# Substitutions in a nanobody against a Staphylococcus phage protein

A protein surface that mixes carboxylates with hydrophobic side chains poses a chemical problem: a binder must cover the nonpolar parts without stripping water from charges it cannot pair. The site studied here, on a Staphylococcus phage protein, was such a surface, built from strands and neighboring loops.

Target sequence: MRFNQALVNEYLALVNDVNPIHNKIVPGQLVSQKMLLTISADAYQYCINYIKPILIDENIEFIEQSEHDIIAINDDGEIKIRISLTTKK

Starting nanobody sequence: EVQLVESGGGLVQPGGSLRLSCAASGFNLEDYLMSWVRQAPGKGLEWIGRILDPETINYNPSLQSLVTISRDNSKNTLYLQMNSLRAEDTATYYCARYWRGLYKRSYWGQGTTVTVSS

Co-folded model of the target and the binder:
Amino acid sequence: MRFNQALVNEYLALVNDVNPIHNKIVPGQLVSQKMLLTISADAYQYCINYIKPILIDENIEFIEQSEHDIIAINDDGEIKIRISLTTKK
Amino acid sequence: EVQLVESGGGLVQPGGSLRLSCAASGFNLEDYLMSWVRQAPGKGLEWIGRILDPETINYNPSLQSLVTISRDNSKNTLYLQMNSLRAEDTATYYCARYWRGLYKRSYWGQGTTVTVSS
Repeated sequence: MRFNQALVNEYLALVNDVNPIHNKIVPGQLVSQKMLLTISADAYQYCINYIKPILIDENIEFIEQSEHDIIAINDDGEIKIRISLTTKK
Repeated sequence: EVQLVESGGGLVQPGGSLRLSCAASGFNLEDYLMSWVRQAPGKGLEWIGRILDPETINYNPSLQSLVTISRDNSKNTLYLQMNSLRAEDTATYYCARYWRGLYKRSYWGQGTTVTVSS
């Protein structure tokens, strides 16, 4: 999947973010929100690590490494974001 | 320049063990989801496993009891330990940056050949 400038601009307007870096870089939370929808995270606490920036129009794939780990990688397999689910006490 | 160089292949007796190495240059292994795959003569590719970090490793269920994947970040090197080798484990072994389909050459090393003679 790709995050184009139009999608990024809609998100930025929604969250009132005017940072000009988002002419080049996708907001990490836009991507991680979509990752959380891919896994059933409702009953879990989670930790999101933003490891590397995602460029506009970069091809991104979500990989479920396990029931409790999902990552976002690019075409080269470079890890961009990791979400780890933790069990509530 | 990105390179992956596999080594440690050779002739081994059935029941033996072998440790393959994959030396990476031009990138840090810890930044990439890394995989081992193999191809037996005249056969398709078979996925062996992938490593996200030392505690998060997925294996092909049919091979899980026979193989161990590890990584040494200080040497930028990926390892495949194979045990109880059989003639059917004769193959060329590749390390790759993980991508479903494995269609791009930059994703693969040159391979190292393991021959299990019976």

All structures were predicted by computer, and all outcomes were calculated from their interfaces rather than measured. Each trial was compared with the parent sequence, meaning the best design up to that point. Numbering is sequential along each chain and follows no antibody scheme. Substituted residues belong to the nanobody, whose binding loops are CDR1, CDR2 and CDR3.

## Trial 1: Y32F

Y32F removed a hydroxyl from CDR1. The starting nanobody could not be placed reliably on the target, so Y32 had no assignable contacts. The substitution was computed to be neutral and was not kept. Placement remained uncertain, leaving the hydroxyl's role unknown.

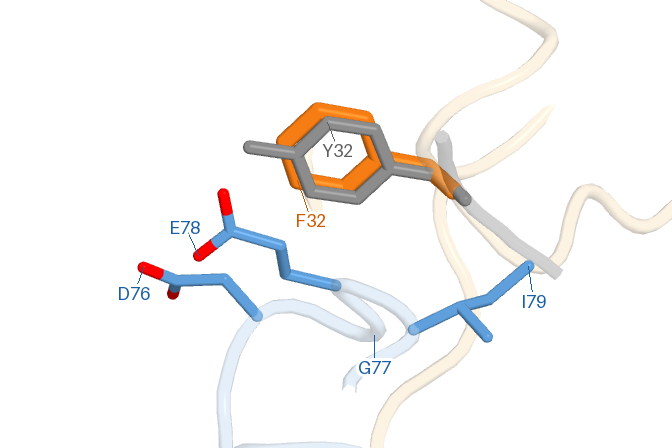
Y32F is shown with target D76, G77, E78 and I79, with the old side chain gray, the new one orange and target residues blue. Each close-up shows one of several predicted models, with close polar atoms joined by dashes; some don't hold up in repeat predictions, and the text doesn't count them.

## Trial 2: Y98I, W99D and S106N

In CDR3, Y98I and W99D replaced aromatic rings with a branched hydrocarbon and an acid, while S106N introduced an amide. The original residues had no trustworthy contacts. Together the substitutions were computed to be unfavorable and were dropped. The variant also lacked a dependable pose, so contacts could not explain the result.

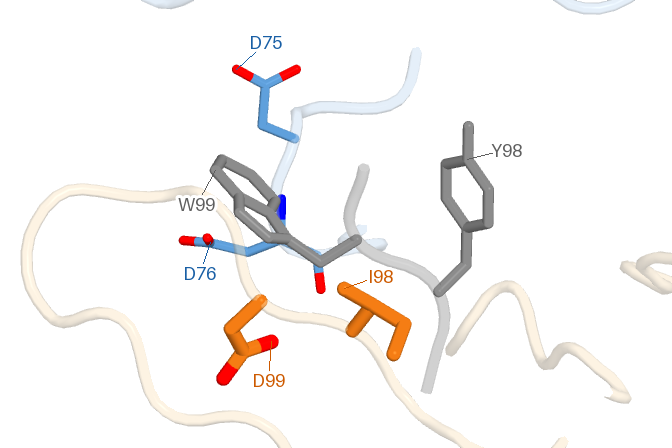
Y98I and W99D are shown with target D75 and D76, with the old binder superimposed on the new pose.

## Trial 3: R97A

R97A removed a long, positive CDR3 side chain whose partners were undefined. It was computed to be unfavorable, and R97 stayed. Losing a positive charge might matter against an acidic site, but no reliable pose supported that inference.

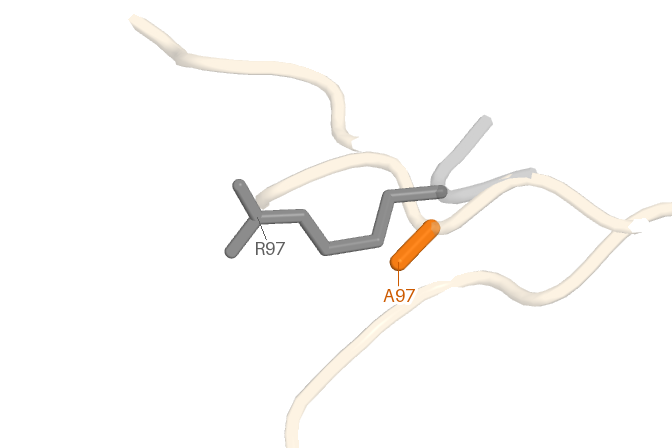
R97A is shown with the old binder overlaid on the new pose and no target residue close enough to draw.

## Trial 4: T56S

T56S removed a methyl group in CDR2 while preserving the hydroxyl. T56 had no contacts that could be trusted. This substitution was computed to be strongly favorable, and the variant became the parent sequence.

The nanobody now adopted a credible pose, in which S56 made a backbone hydrogen bond to target Q65 and a hydrogen bond to target D69. Threonine's branch at the beta carbon, next to the backbone, may have obstructed this close polar approach.

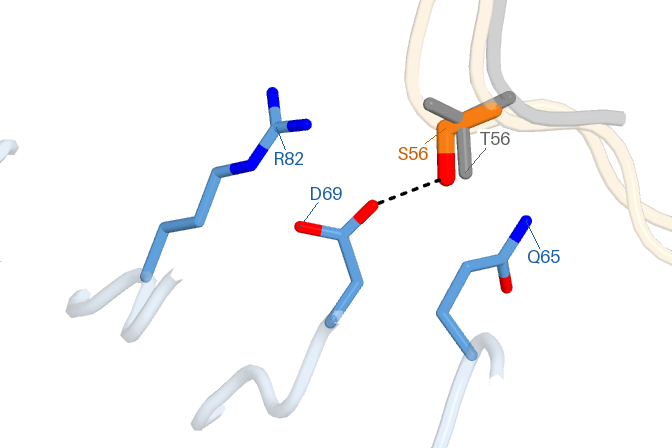
T56S is shown with target Q65, D69 and R82.

## Trial 5: Y32W, D53Q and Y103H

Y32W enlarged a CDR1 ring that lay against target D76, G77 and E78. D53Q neutralized a CDR2 acid that formed a salt bridge with target R82, and Y103H changed a CDR3 residue that grazed target E61. The combination was computed to be strongly unfavorable and was discarded.

The variant could no longer be placed with confidence. Loss of the charge pair or crowding by tryptophan could have been responsible, but neither was tested alone.

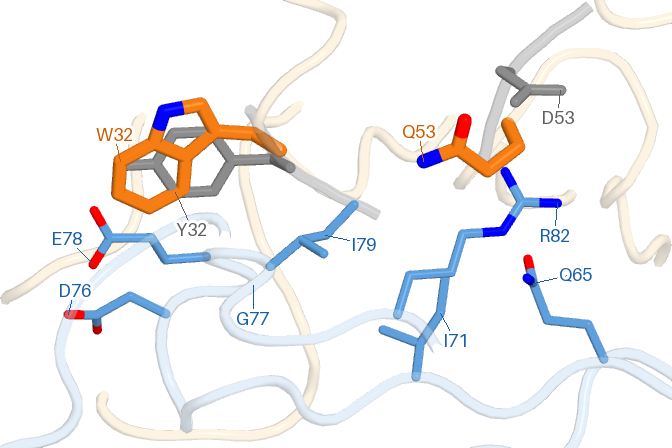
Y32W and D53Q are shown with target residues including D76, G77, E78 and R82.

## Trial 6: L52A

L52A shortened a CDR2 side chain that rested on target Q65, I71, I79 and R82. The change was computed to be favorable and entered the parent sequence.

A52 only brushed Q65, I71 and I79, but its neighbors adjusted. Binder R50 gained packing against target I63 while losing a backbone hydrogen bond to Q65, and binder S56 gained a hydrogen bond to Q65. Removing bulk probably let the surrounding residues settle more comfortably.

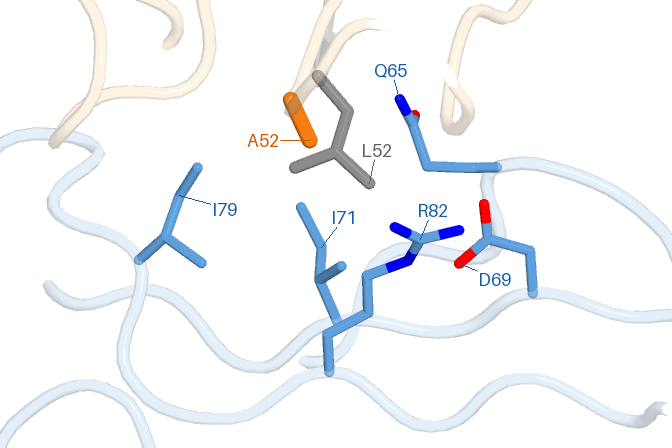
L52A is shown with target Q65, D69, I71, I79 and R82.

## Trial 7: A52T

A52T placed a branched, hydroxyl-bearing residue where alanine lightly touched target Q65, I71 and I79. It was computed to be strongly unfavorable, so alanine remained.

T52 packed against those residues and hydrogen-bonded to Q65, but the pose shifted. Binder L33 lost its packing with target I63 and I71, as did binder R50 with I63. Since the larger leucine had been accommodated, branching near the backbone or polarity was a likelier cause than size alone. Local gains can cost contacts elsewhere.

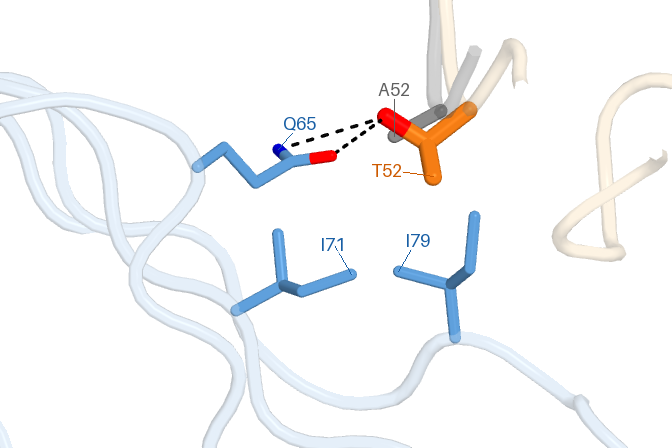
A52T is shown with target Q65, I71 and I79.

## Trial 8: N58M

N58M exchanged a CDR2 amide lying against target Q65 for a flexible, nonpolar side chain. The computed outcome was essentially unchanged, and N58 was retained. Methionine also lay against Q65, suggesting that either uncharged residue could supply this contact.

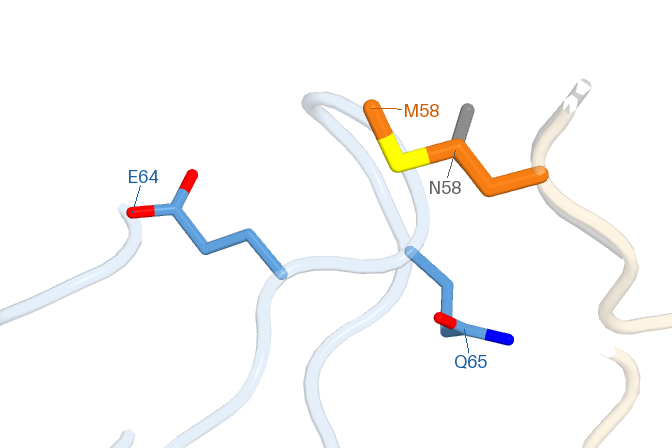
N58M is shown with target E64 and Q65.

## Trial 9: W99N, R100S and G101S

These substitutions put small polar residues along CDR3. W99 had hydrogen-bonded to the backbone of target D75, R100 had skimmed target N59, E61 and D75, and G101 had no consistent partner. Computed to be favorable, the whole set was carried forward.

N99 preserved the bond to D75, S100 formed a hydrogen bond to E61, and S101 made no lasting contact. The new bond was a plausible contributor, although the trial did not isolate it.

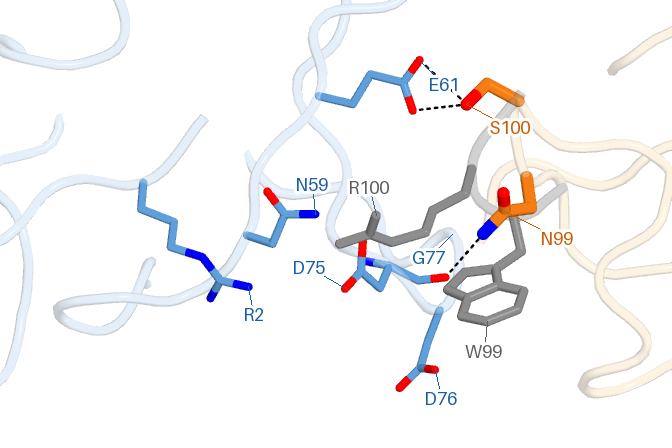
R100S and W99N are shown with target residues including N59, E61 and D75.

## Trial 10: S100Y

S100Y put a large aromatic residue in place of the serine bonded to target E61. The result was computed to be unfavorable, and serine stayed. Y100 leaned against E61 without the hydrogen bond, which suggested that this carboxylate was better served by a hydroxyl held near the binder's backbone.

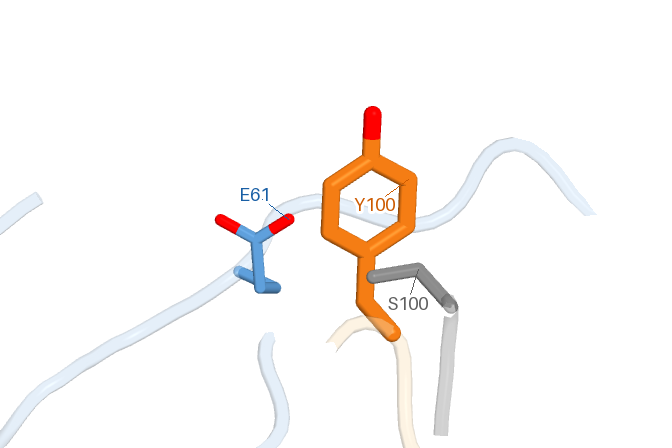
S100Y is shown with target E61.

## Trial 11: L33V, S56I and S100K

L33V shortened a CDR1 residue that covered target I63, I71 and I73 and shared a backbone hydrogen bond with G77. S56I replaced the serine bonded to target Q65 and D69, and S100K the serine bonded to E61. This set was computed to be unfavorable and was not adopted.

V33 kept the G77 bond but packed against I73 and I79, while I56 and K100 touched their partners without hydrogen bonds. Binder Y98 gained a backbone bond to target G77. However, binder D31 lost packing with target K52, and binder R50 lost contact with target I63 and the E64 backbone. Poorer hydrophobic coverage and lost polar bonds may both have contributed.

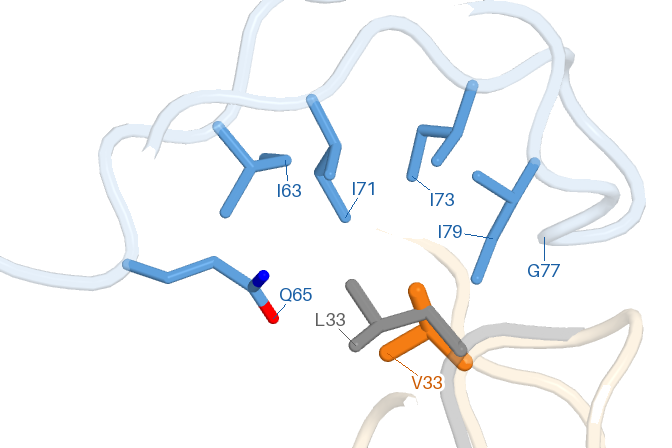
L33V is shown with target I63, Q65, I71, I73, G77 and I79.

## Trial 12: R97H

R97H replaced the CDR3 arginine resting against target D76 with a shorter, mostly neutral ring. Histidine was computed to be unfavorable and was rejected. It did hydrogen-bond to the D76 backbone, but this result and R97A both fitted a preference for a long, positive side chain beside the acidic loop.

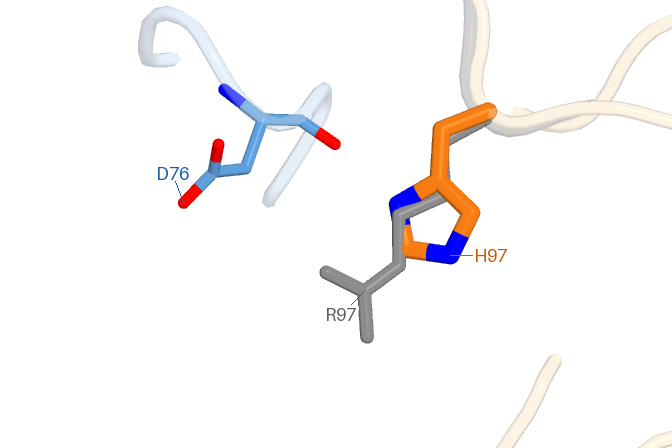
R97H is shown with target D76.

## Trial 13: Y103E

Y103E introduced an acid at a CDR3 position that had no persistent target contact in this parent sequence. It was computed to make little difference and was left out. E103 also found no steady partner, which probably explained the tolerance.

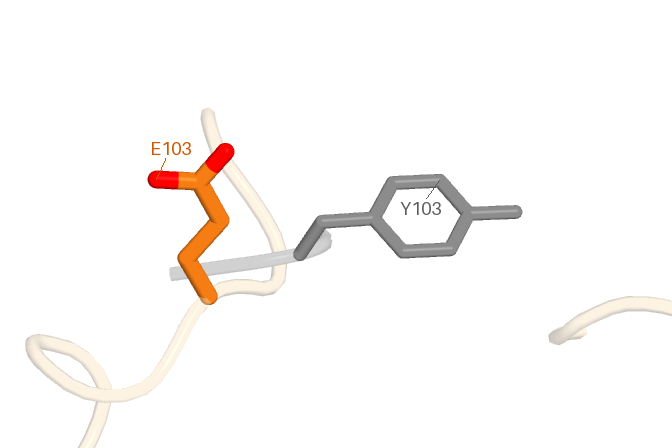
Y103E is shown with no target residue near enough to draw.

## Trial 14: L29F, N99D and S100R

L29F enlarged a CDR1 residue with no regular target contact. N99D and S100R put charges where the binder had hydrogen-bonded to the target's D75 backbone and E61, respectively. The parent sequence stood, as the variant was computed to be unfavorable.

R100 packed against E61 and formed a salt bridge with it, but neither F29 nor D99 held a contact, and binder D31 came close to the like-charged target E78. Repulsion between acids may have outweighed the salt bridge, though the individual effects could not be separated.

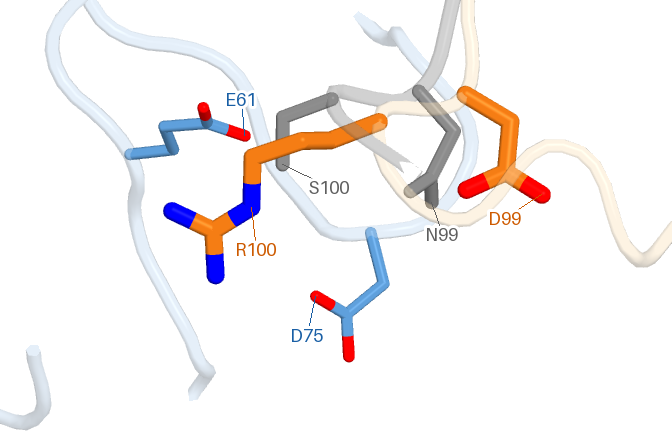
S100R and N99D are shown with target E61 and D75.

## Trial 15: N58D

In this parent sequence, N58 lay against target Q65 and hydrogen-bonded to its backbone. N58D, which kept the shape but added a negative charge, was computed to be strongly unfavorable and was dropped.

D58 touched target Q65 and S66 without that bond. Binder L33 lost packing with target I71 and binder S56 lost a bond to Q65, although binder Y107 gained one to target D76. Because methionine had been tolerated without a side-chain donor, the charge was the likelier problem.

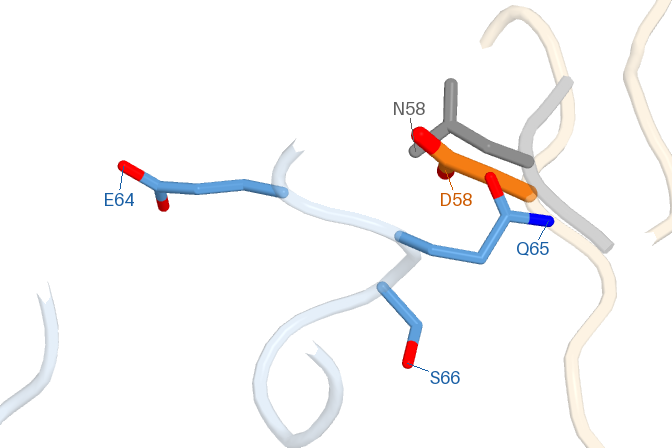
N58D is shown with target E64, Q65 and S66.

## Trial 16: N99S, S101N and K104R

Within CDR3, N99S shortened the residue bonded to the target's D75 backbone, while S101N and K104R altered positions without stable contacts. The net effect was computed to be neutral, and none was kept. S99 and N101 had no steady partners, and R104 just reached D75. The bond from position 99 therefore seemed dispensable, unless the other substitutions compensated.

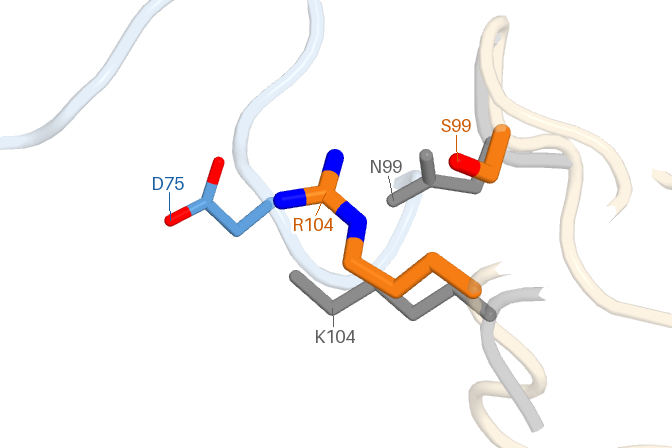
K104R and N99S are shown with target D75.

## Trial 17: D31K

D31K reversed a CDR1 charge. D31 had packed against target K52, formed a salt bridge with it, and shared a backbone hydrogen bond with target I79. The reversal was computed to be unfavorable, so D31 remained. K31 kept only the backbone bond, pointing to the lost pairing with K52 as the probable cost.

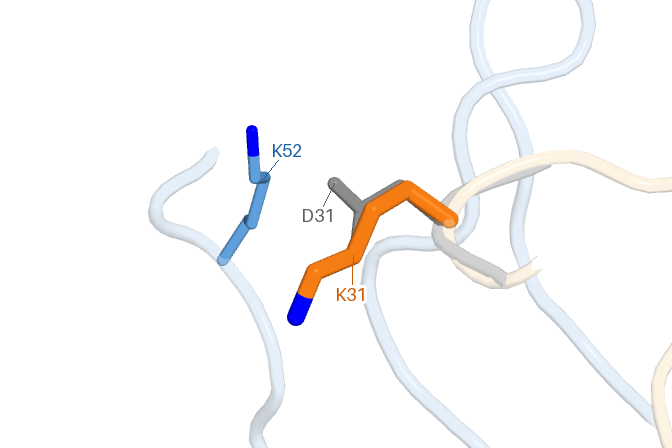
D31K is shown with target K52.

## The design carrying L52A, T56S, W99N, R100S and G101S

The best design overall was computed to be far more favorable than the start, and its interface was predicted with confidence.

Final sequence: EVQLVESGGGLVQPGGSLRLSCAASGFNLEDYLMSWVRQAPGKGLEWIGRIADPESINYNPSLQSLVTISRDNSKNTLYLQMNSLRAEDTATYYCARYNSSLYKRSYWGQGTTVTVSS

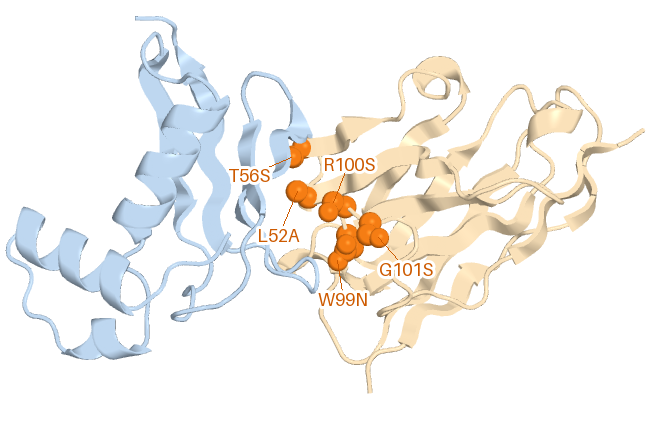
The whole complex is shown with the target pale blue, the binder pale orange and side chains that differ from the start as orange spheres.

## What the predictions favored

The predictions favored hydrophobic cover for the target's isoleucines, supplied by binder L33 over I63, I71 and I73, Y98 over I63 and I73, and R50 against I63. Binder Y32 added an aromatic ring along the target loop from D76 to E78. Around this center they favored complementary charges, with binder D31 facing target K52, binder D53 facing target R82, and binder R97 beside target D76. The roles of L33, R50, D53 and Y98 were inferred from contacts or combined substitutions only.

Small residues were preferred at several binder positions: alanine at 52, serine at 56 for target Q65 and D69, and serine at 100 for target E61. Position 58 suited an uncharged residue against target Q65, while 101, 103 and 104 appeared permissive. For predicted binding, the things to avoid were beta-branching at 52 or 56, bulk at 100, an acid at 58, a positive charge at 31 and loss of the arginine at 97.